Target, bacterial NADH-quinone oxidoreductase subunit C: MRWHRQWGDDTVVLKREATLDVCRFLRHDPDLLYDLFIDLTVVDYLPREPRFEIVVHLYSVAHKHRLRLKVLLEESDLVMDTLTGVWRGSDWFEREAWDMYGVVFRGHPNLKRILLYERFEGHPLRKDYPIDRRQPLIGPKN

Starting design, an 89-residue minibinder: SLREYLERKRRELEEIKREPDPKLGLKLFIRSFLSEAAPEIAEVDDADEYQDFLVDIGDEVLEAEGRYADIFEKLDEFIDELLEAVERQ

Backbone model:
């Protein structure tokens, strides 16, 4: 775990294996109380390794502090624990990260595509998604 | 301001109501609502209730098959409740 501050905001870099326990601590510790989930985004650093960075933004209503979390994931093992047990607000953003980038969130109650249709092939926001691959954004009616 | 944001969300919702198939519009509306003003909303309403509502109504959108009137009603009521909370500040 690594702390640094940029422009008045704290950033914490976490190892994947520690992330869920640290998130529980961040939410419930009375000096922290990061009870508001803002968003989760994915940065694709191709050709760097680890290739993917999960960026989470949190807010403490009581303390009026923002916090950024960063978790680096390797392309060959693109998985972390779901945060939905800590903040239900993470649910849709985790589904979006799965849909667009292929990040697996273990324990997510319904990890299915949310923006693209179910049979869409691939993950179109990856930097190496083939530019000549054309699929409709709206799939056939079910 | 939060009031101006909420009035814009209501206008967006009215536009979505006019779409022949509003499902994608509703998905994008809820996705944006989850994050765009969350700290400001959490100052006037309970953060857990706000997030639970949006996730629950979002799941209703995903499961809906051609019937969205109740969803629109719930979203209108939600916006009304937030506007009332803003006025109480």
């Amino acid at each position: 775990m690594r702390w640094h501050r940029q422009w008045g905001d704290d950033t914490v870099v976490l190892k994947r294996e520690a992330t869920l326990d640290v998130c529980r601590f961040l939410r419930h510790d009375p000096d922290l109380l990061y009870d508001l989930f803002i968003d989760l985004t994915v940065v694709d650093y191709l050709p760097r390794e680890p290739r993917f960075e999960i960026v989470v933004h949190l807010y403490s209503v009581a303390h009026k502090h923002r916090l950024r979390l960063k978790v680096l994931l390797e392309e060959s093992d693109l998985v972390m624990d779901t945060l939905t047990g800590v903040w239900r607000g993470s649910d849709w953003f985790e589904r979006e990260a799965w849909d667009m980038y292929g990040v697996v969130f273990r324990g997510h109650p319904n990890l299915k595509r949310i923006l693209l249709y179910e049979r869409f092939e691939g993950h179109p926001l990856r930097k190496d998604y083939p530019i000549d691959r054309r699929q409709p954004l709206i799939g056939p009616k079910n | 301001s939060l009031r101006e944001y909420l009035e814009r969300k209501r206008r967006e919702l009215e536009e979505i109501k006019r779409e022949p198939d509003p499902k994608l519009g509703l998905k994008l509306f809820i996705r944006s609502f989850l994050s765009e003003a969350a700290p400001e909303i959490a100052e006037v309403d309970d953060a857990d209730e706000y997030q639970d509502f949006l996730v629950d109504i979002g799941d209703e959108v995903l499961e809906a098959e051609g019937r969205y009137a109740d969803i629109f009603e719930k979203l209108d009521e939600f916006i009304d409740e937030l506007l009332e909370a803003v006025e109480r500040q």

The site on the target combined a helical stretch carrying R88, G89, D91, W92, F93 and E96 with strand residues L36, I38 and Y59. Target R27, K64 and the loop residue I114 lay around them. The binder met this surface with its second and third helices. All structures and binding outcomes described here were predicted by a model, and none was measured. Each mutant was compared with its parent, the best design up to that point.

The first substitution was V to F at position 55, in helix 3, where the valine rested against target R88 and D91. The mutant was predicted to bind worse and was dropped. The ring lay against target G89 and W92, while binder R31 and L34 both lost touch with W92. It may have crowded helix 2 away from the tryptophan.

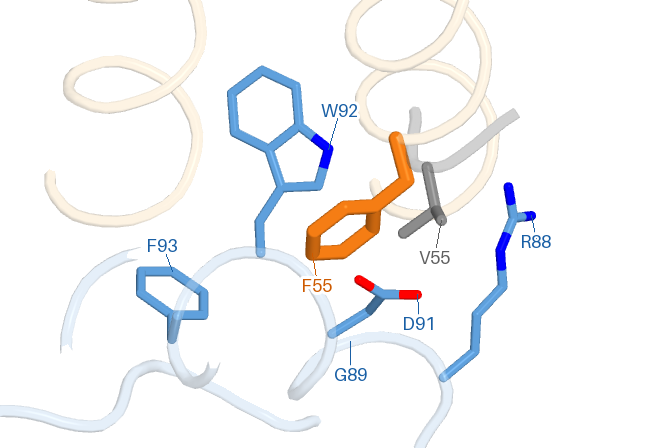
V to F at position 55 with target R88, G89, D91, W92 and F93, showing the old side chain in gray, the new one in orange and target residues in blue. These views use one predicted model apiece and draw its polar contacts as dashes; the text counts only contacts that most of the models share.

A to M at position 38 lengthened a helix 2 residue that touched target L36. Predicted binding was essentially unchanged, and the alanine stayed. Methionine met the same leucine, and new contacts from binder K27 to target I114 and binder A42 to target V61 brought no evident benefit.

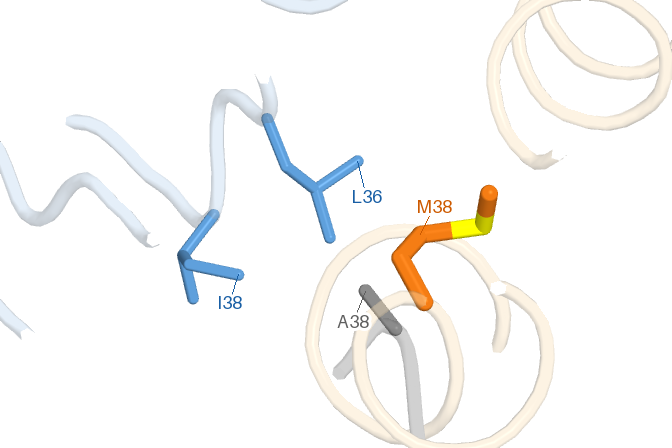
A to M at position 38, with target L36 and I38.

In helix 2, L to K at position 34 replaced a leucine lying against target W92 and F93. The modelled interface neither improved nor deteriorated appreciably, so the parent was retained. Lysine reached both rings, probably because its flexible hydrocarbon stem could stand in for leucine.

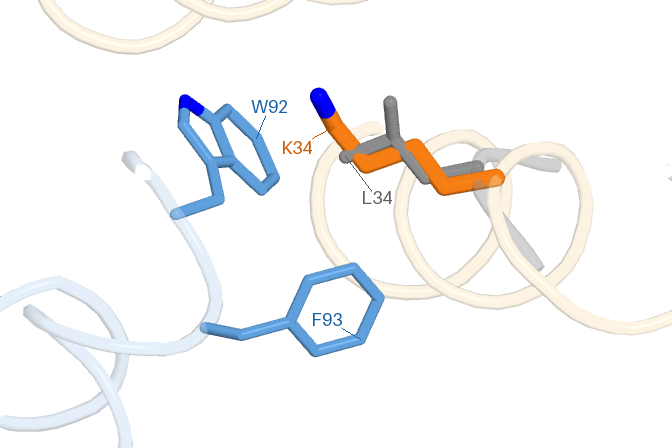
L to K at position 34, with target W92 and F93.

Next door, S to T at position 35 altered a residue in contact with target F93. This substitution was predicted to stabilize the complex, and the mutant became the parent. Threonine kept the F93 contact and formed a hydrogen bond to the backbone of target I38. Its added methyl group may have held the hydroxyl in a suitable orientation. Elsewhere, binder R31 settled against target E96, and binder D59 was no longer close to the like charge of target D91.

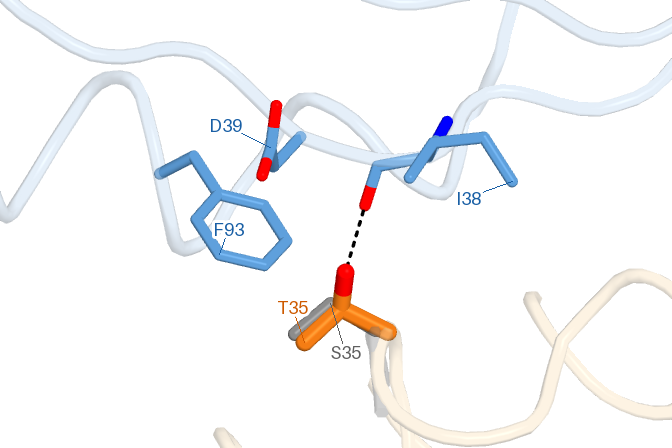
S to T at position 35, with target I38, D39 and F93.

A to V at position 47 enlarged a helix 3 residue that only grazed target D35 and L36. The mutant was predicted to bind about as well as the parent and was set aside. Valine made firmer contact with L36, but extra hydrophobic surface there seemed to count for little.

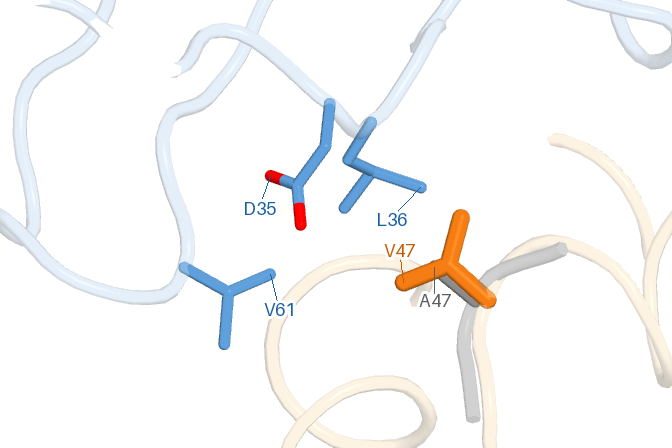
A to V at position 47, with target D35, L36 and V61.

K to M at position 9 fell in helix 1, where the lysine had no persistent contact with the target. Predicted binding was improved, and the methionine was carried forward. It had no lasting target contact either, so the interface did not explain the gain. An effect on the binder's own fold was one possibility.

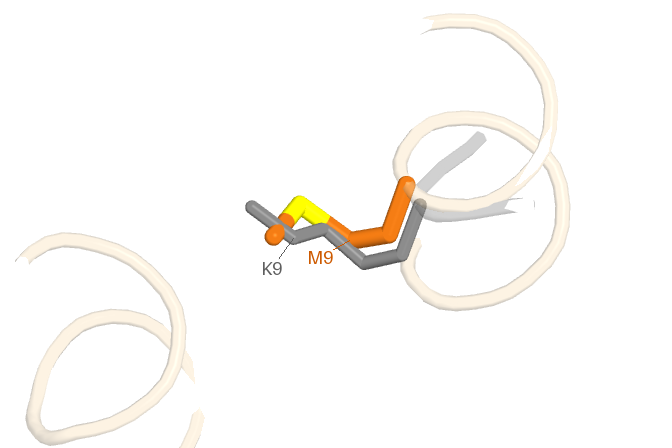
K to M at position 9, with no target residue near enough to be drawn.

In helix 3, D to S at position 52 replaced an aspartate that lay against target R88 and formed a salt bridge with it. The modelled interface improved, making this mutant the parent. Serine only brushed the arginine, and no new contact accounted for the result. Binder D56 also paired with R88, so a second acid there may have been redundant.

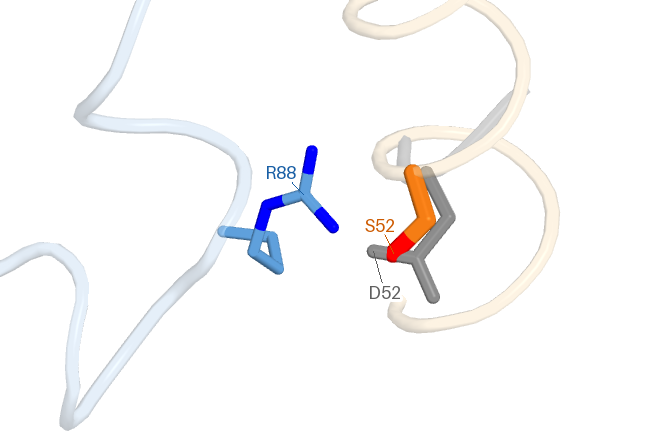
D to S at position 52, with target R88.

V to Y at position 55 replaced the valine that, in this parent, touched target D91. The mutant was predicted to bind much worse and was discarded. Tyrosine contacted target R88 and G89 and hydrogen-bonded to the G89 backbone, but binder K27, R31 and L34 all came away from target W92. As with phenylalanine, an aromatic ring here appeared to disturb the packing of helix 2.

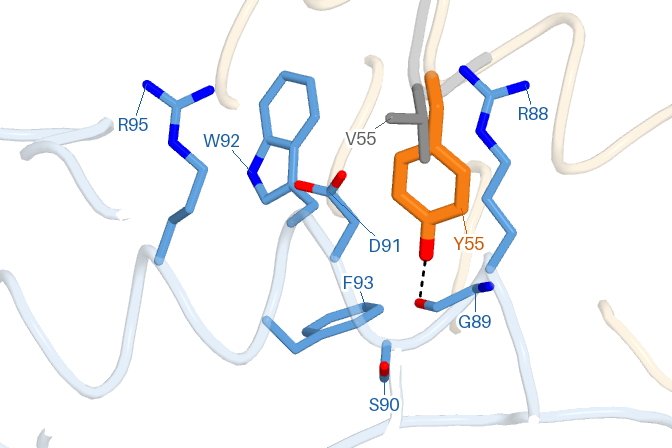
V to Y at position 55, with target R88, G89, D91, W92 and F93.

L to I at position 34 swapped the leucine on target W92 and F93 for its isomer. The change was predicted to destabilize the complex severely, and leucine remained. Isoleucine still touched both rings, but binder T35 lost its hydrogen bond to the backbone of target I38 and merely leaned on that residue. Unlike leucine and lysine, isoleucine branches at the beta carbon, and bulk so near the helix may have shifted its neighbor.

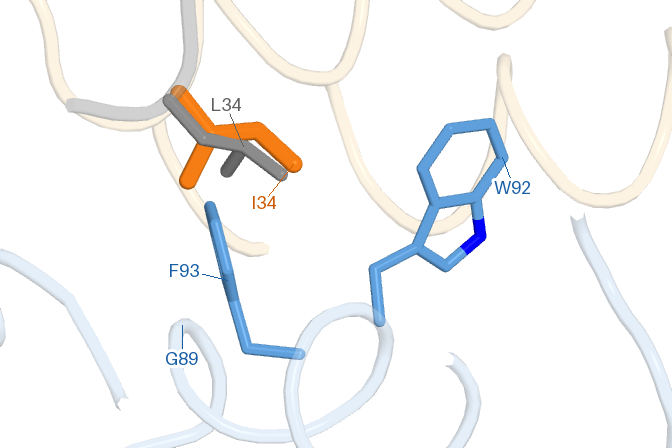
L to I at position 34, with target G89, W92 and F93.

Q to L at position 51 concerned a helix 3 glutamine that hydrogen-bonded to the backbone of target F37 and touched target G89. The modelled interface deteriorated sharply, so the glutamine was kept. Leucine, unable to form that bond, only skimmed target L36 and F37. The hydrogen bond from binder T35 also vanished, as did contacts from binder K27 to target W92 and binder P39 to target L36. The amide probably helped to seat the binder on the strand.

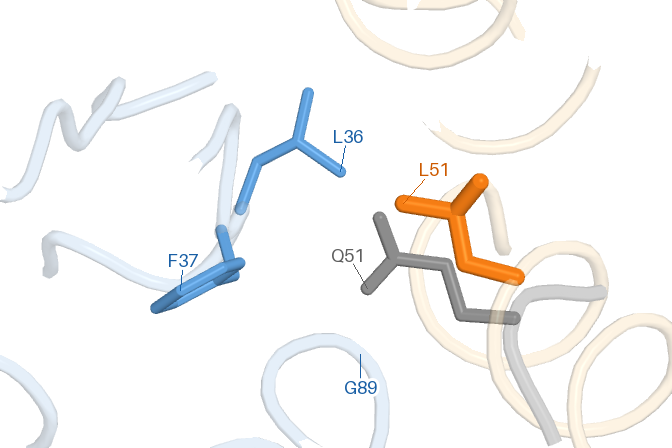
Q to L at position 51, with target L36, F37 and G89.

E to A at position 43, in helix 2, replaced the salt-bridge partner of target K64. Predicted binding stayed about level, and the substitution was not adopted. Alanine made no regular target contact, which suggested that the ion pair had contributed little, as is common when water competes for both charges.

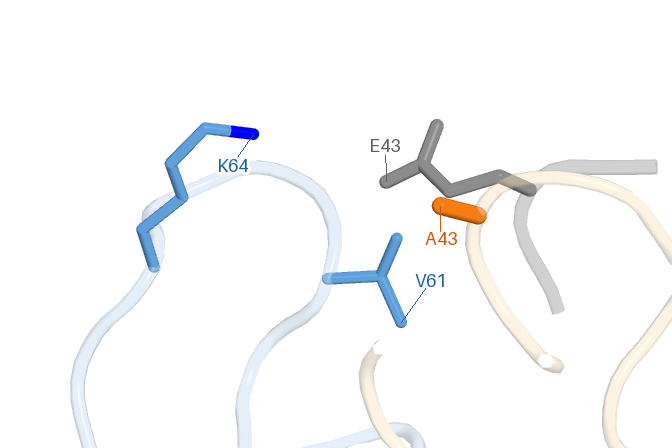
E to A at position 43, with target V61 and K64.

D to N at position 48 neutralized a helix 3 aspartate that formed a salt bridge with target R27. Predicted binding was reduced, and the parent stood. Asparagine still hydrogen-bonded to the arginine. Since the two side chains are nearly the same shape, the negative charge itself was probably what mattered.

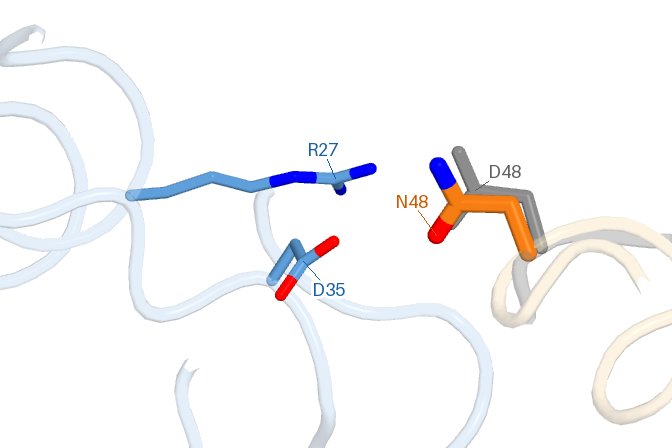
D to N at position 48, with target R27 and D35.

In helix 2, K to Y at position 27 replaced a lysine that lay along target W92 and I114 and hydrogen-bonded to the I114 backbone. A large drop in predicted binding ruled the mutant out. Tyrosine touched target W92, I114 and L115 and hydrogen-bonded to target E96, but the bond to the loop backbone was gone. Binder R31 left W92, binder T35 lost its hydrogen bond, and binder D59 again approached target D91. The ring seemed to gain its contacts at the expense of the surrounding fit.

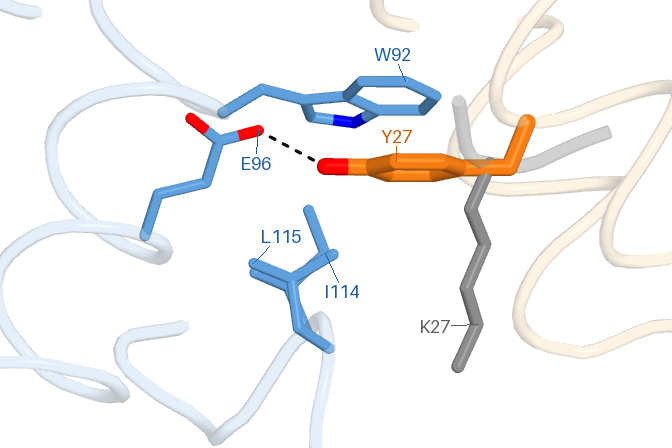
K to Y at position 27, with target W92, E96, I114 and L115.

L to Y at position 34 put an aromatic residue in place of the leucine facing target W92 and F93. This mutant was predicted to bind far worse and was not kept. Tyrosine reached both rings and target G89, but binder R31 lost both of its aromatic partners and the T35 hydrogen bond disappeared. Taken with lysine and isoleucine, this suggested a space that accepted flexible chains more readily than rings or beta branches.

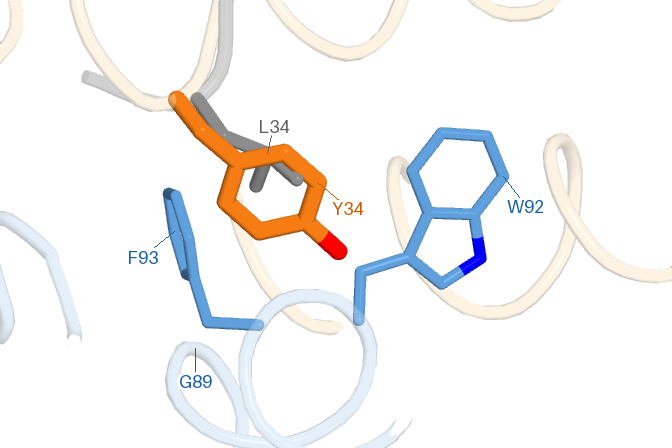
L to Y at position 34, with target G89, W92 and F93.

R to V at position 31 shortened a helix 2 residue that contacted target W92, F93 and E96 and formed a salt bridge with E96. The substitution was predicted to destabilize the complex strongly and was rejected. Valine touched only W92, while binder K27 slipped off that ring and binder T35 lost its hydrogen bond. A short, neutral side chain apparently could not serve both the aromatic pair and the acid.

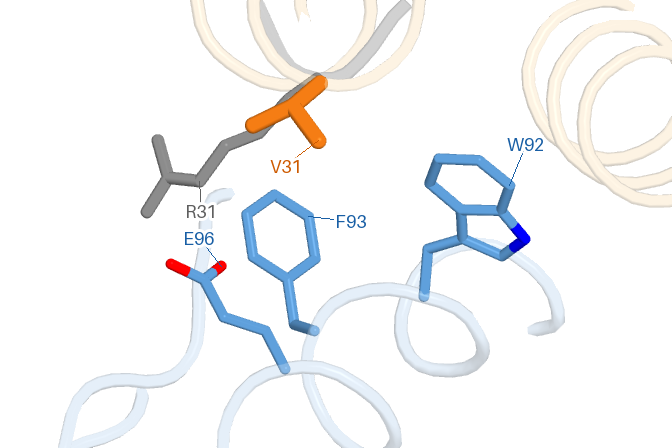
R to V at position 31, with target W92, F93 and E96.

R to K at position 31 kept the positive charge of the arginine that spanned target W92, F93 and E96. The modelled interface deteriorated markedly, leaving the parent in place. Lysine preserved the salt bridge and the F93 contact but missed W92, and the T35 hydrogen bond was lost again. Charge alone therefore seemed insufficient. Arginine's reach and flat guanidinium group probably let it engage all these partners together, which neither replacement did.

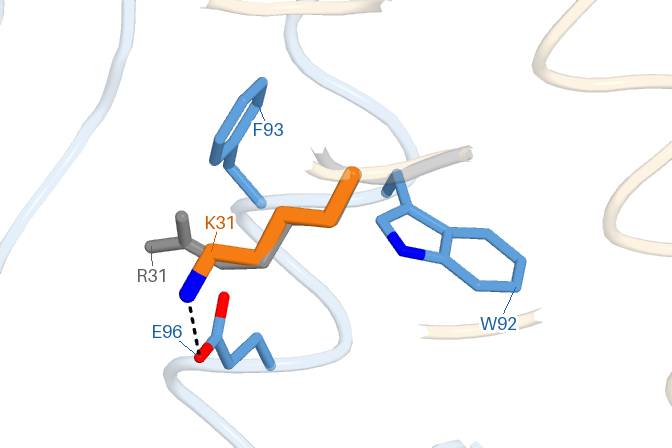
R to K at position 31, with target W92, F93 and E96.

V to L at position 55 slightly enlarged the residue resting on target D91. There was little change in predicted binding, and valine was retained. Leucine touched target R88, D91 and W92, while binder K27 lost its packing with target W92 and I114 and binder R31 left W92. Binder L34 stayed on the tryptophan, however, unlike in either aromatic mutant at position 55, which may explain why leucine was tolerated.

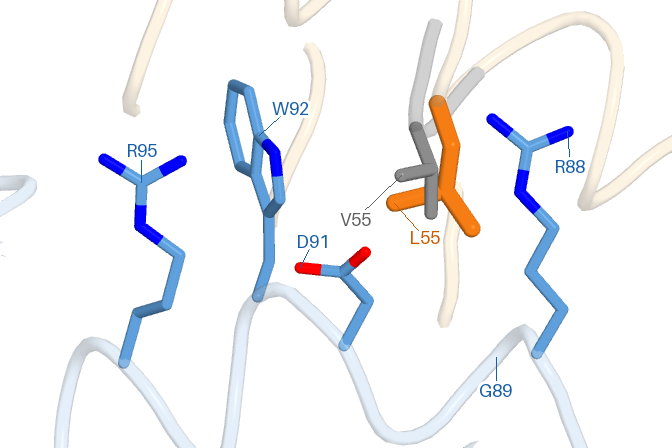
V to L at position 55, with target R88, G89, D91, W92 and R95.

The best design overall carried K to M at position 9, S to T at position 35 and D to S at position 52. It was predicted to bind far better than the starting design, and its interface was modelled with confidence.

Final design: SLREYLERMRRELEEIKREPDPKLGLKLFIRSFLTEAAPEIAEVDDADEYQSFLVDIGDEVLEAEGRYADIFEKLDEFIDELLEAVERQ

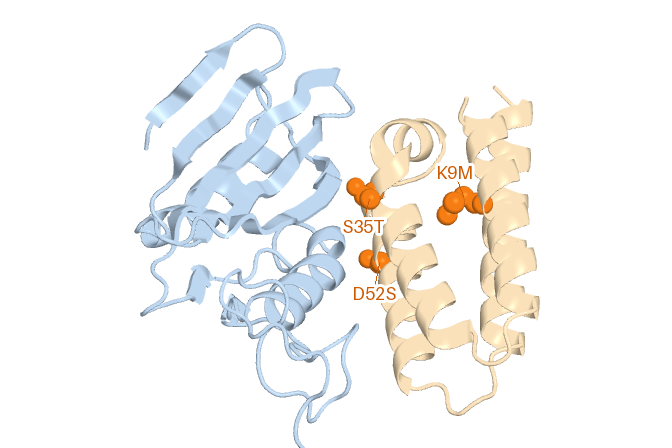
The final complex, with the target in pale blue, the binder in pale orange and the side chains that differ from the start as orange spheres.

The predictions favored a binder that fitted closely around target W92 and F93. That meant arginine at position 31, also pairing with target E96, lysine at 27, reaching the backbone of target I114, and leucine at 34, where lysine was tolerated in an earlier parent. Position 55 suited a modest aliphatic residue, valine or leucine. Along the target's strand, the predictions favored side chains that hydrogen-bonded to the backbone, with threonine at 35 for I38 and glutamine at 51 for F37. The threonine's bond was lost in most of the severely impaired mutants, although it may have reflected the overall fit as much as caused it.

Charge was favored selectively. An acid at 48 suited target R27, whereas the acid at 43 was dispensable and serine was preferred to aspartate at 52. Methionine at 9 helped without touching the target, and larger hydrophobic residues at 38 and 47 added no clear benefit. The substitutions to avoid, by these predictions, were aromatic rings at 27, 34 and 55, a beta branch at 34, a shorter side chain at 31, and loss of the amide at 51 or the charge at 48.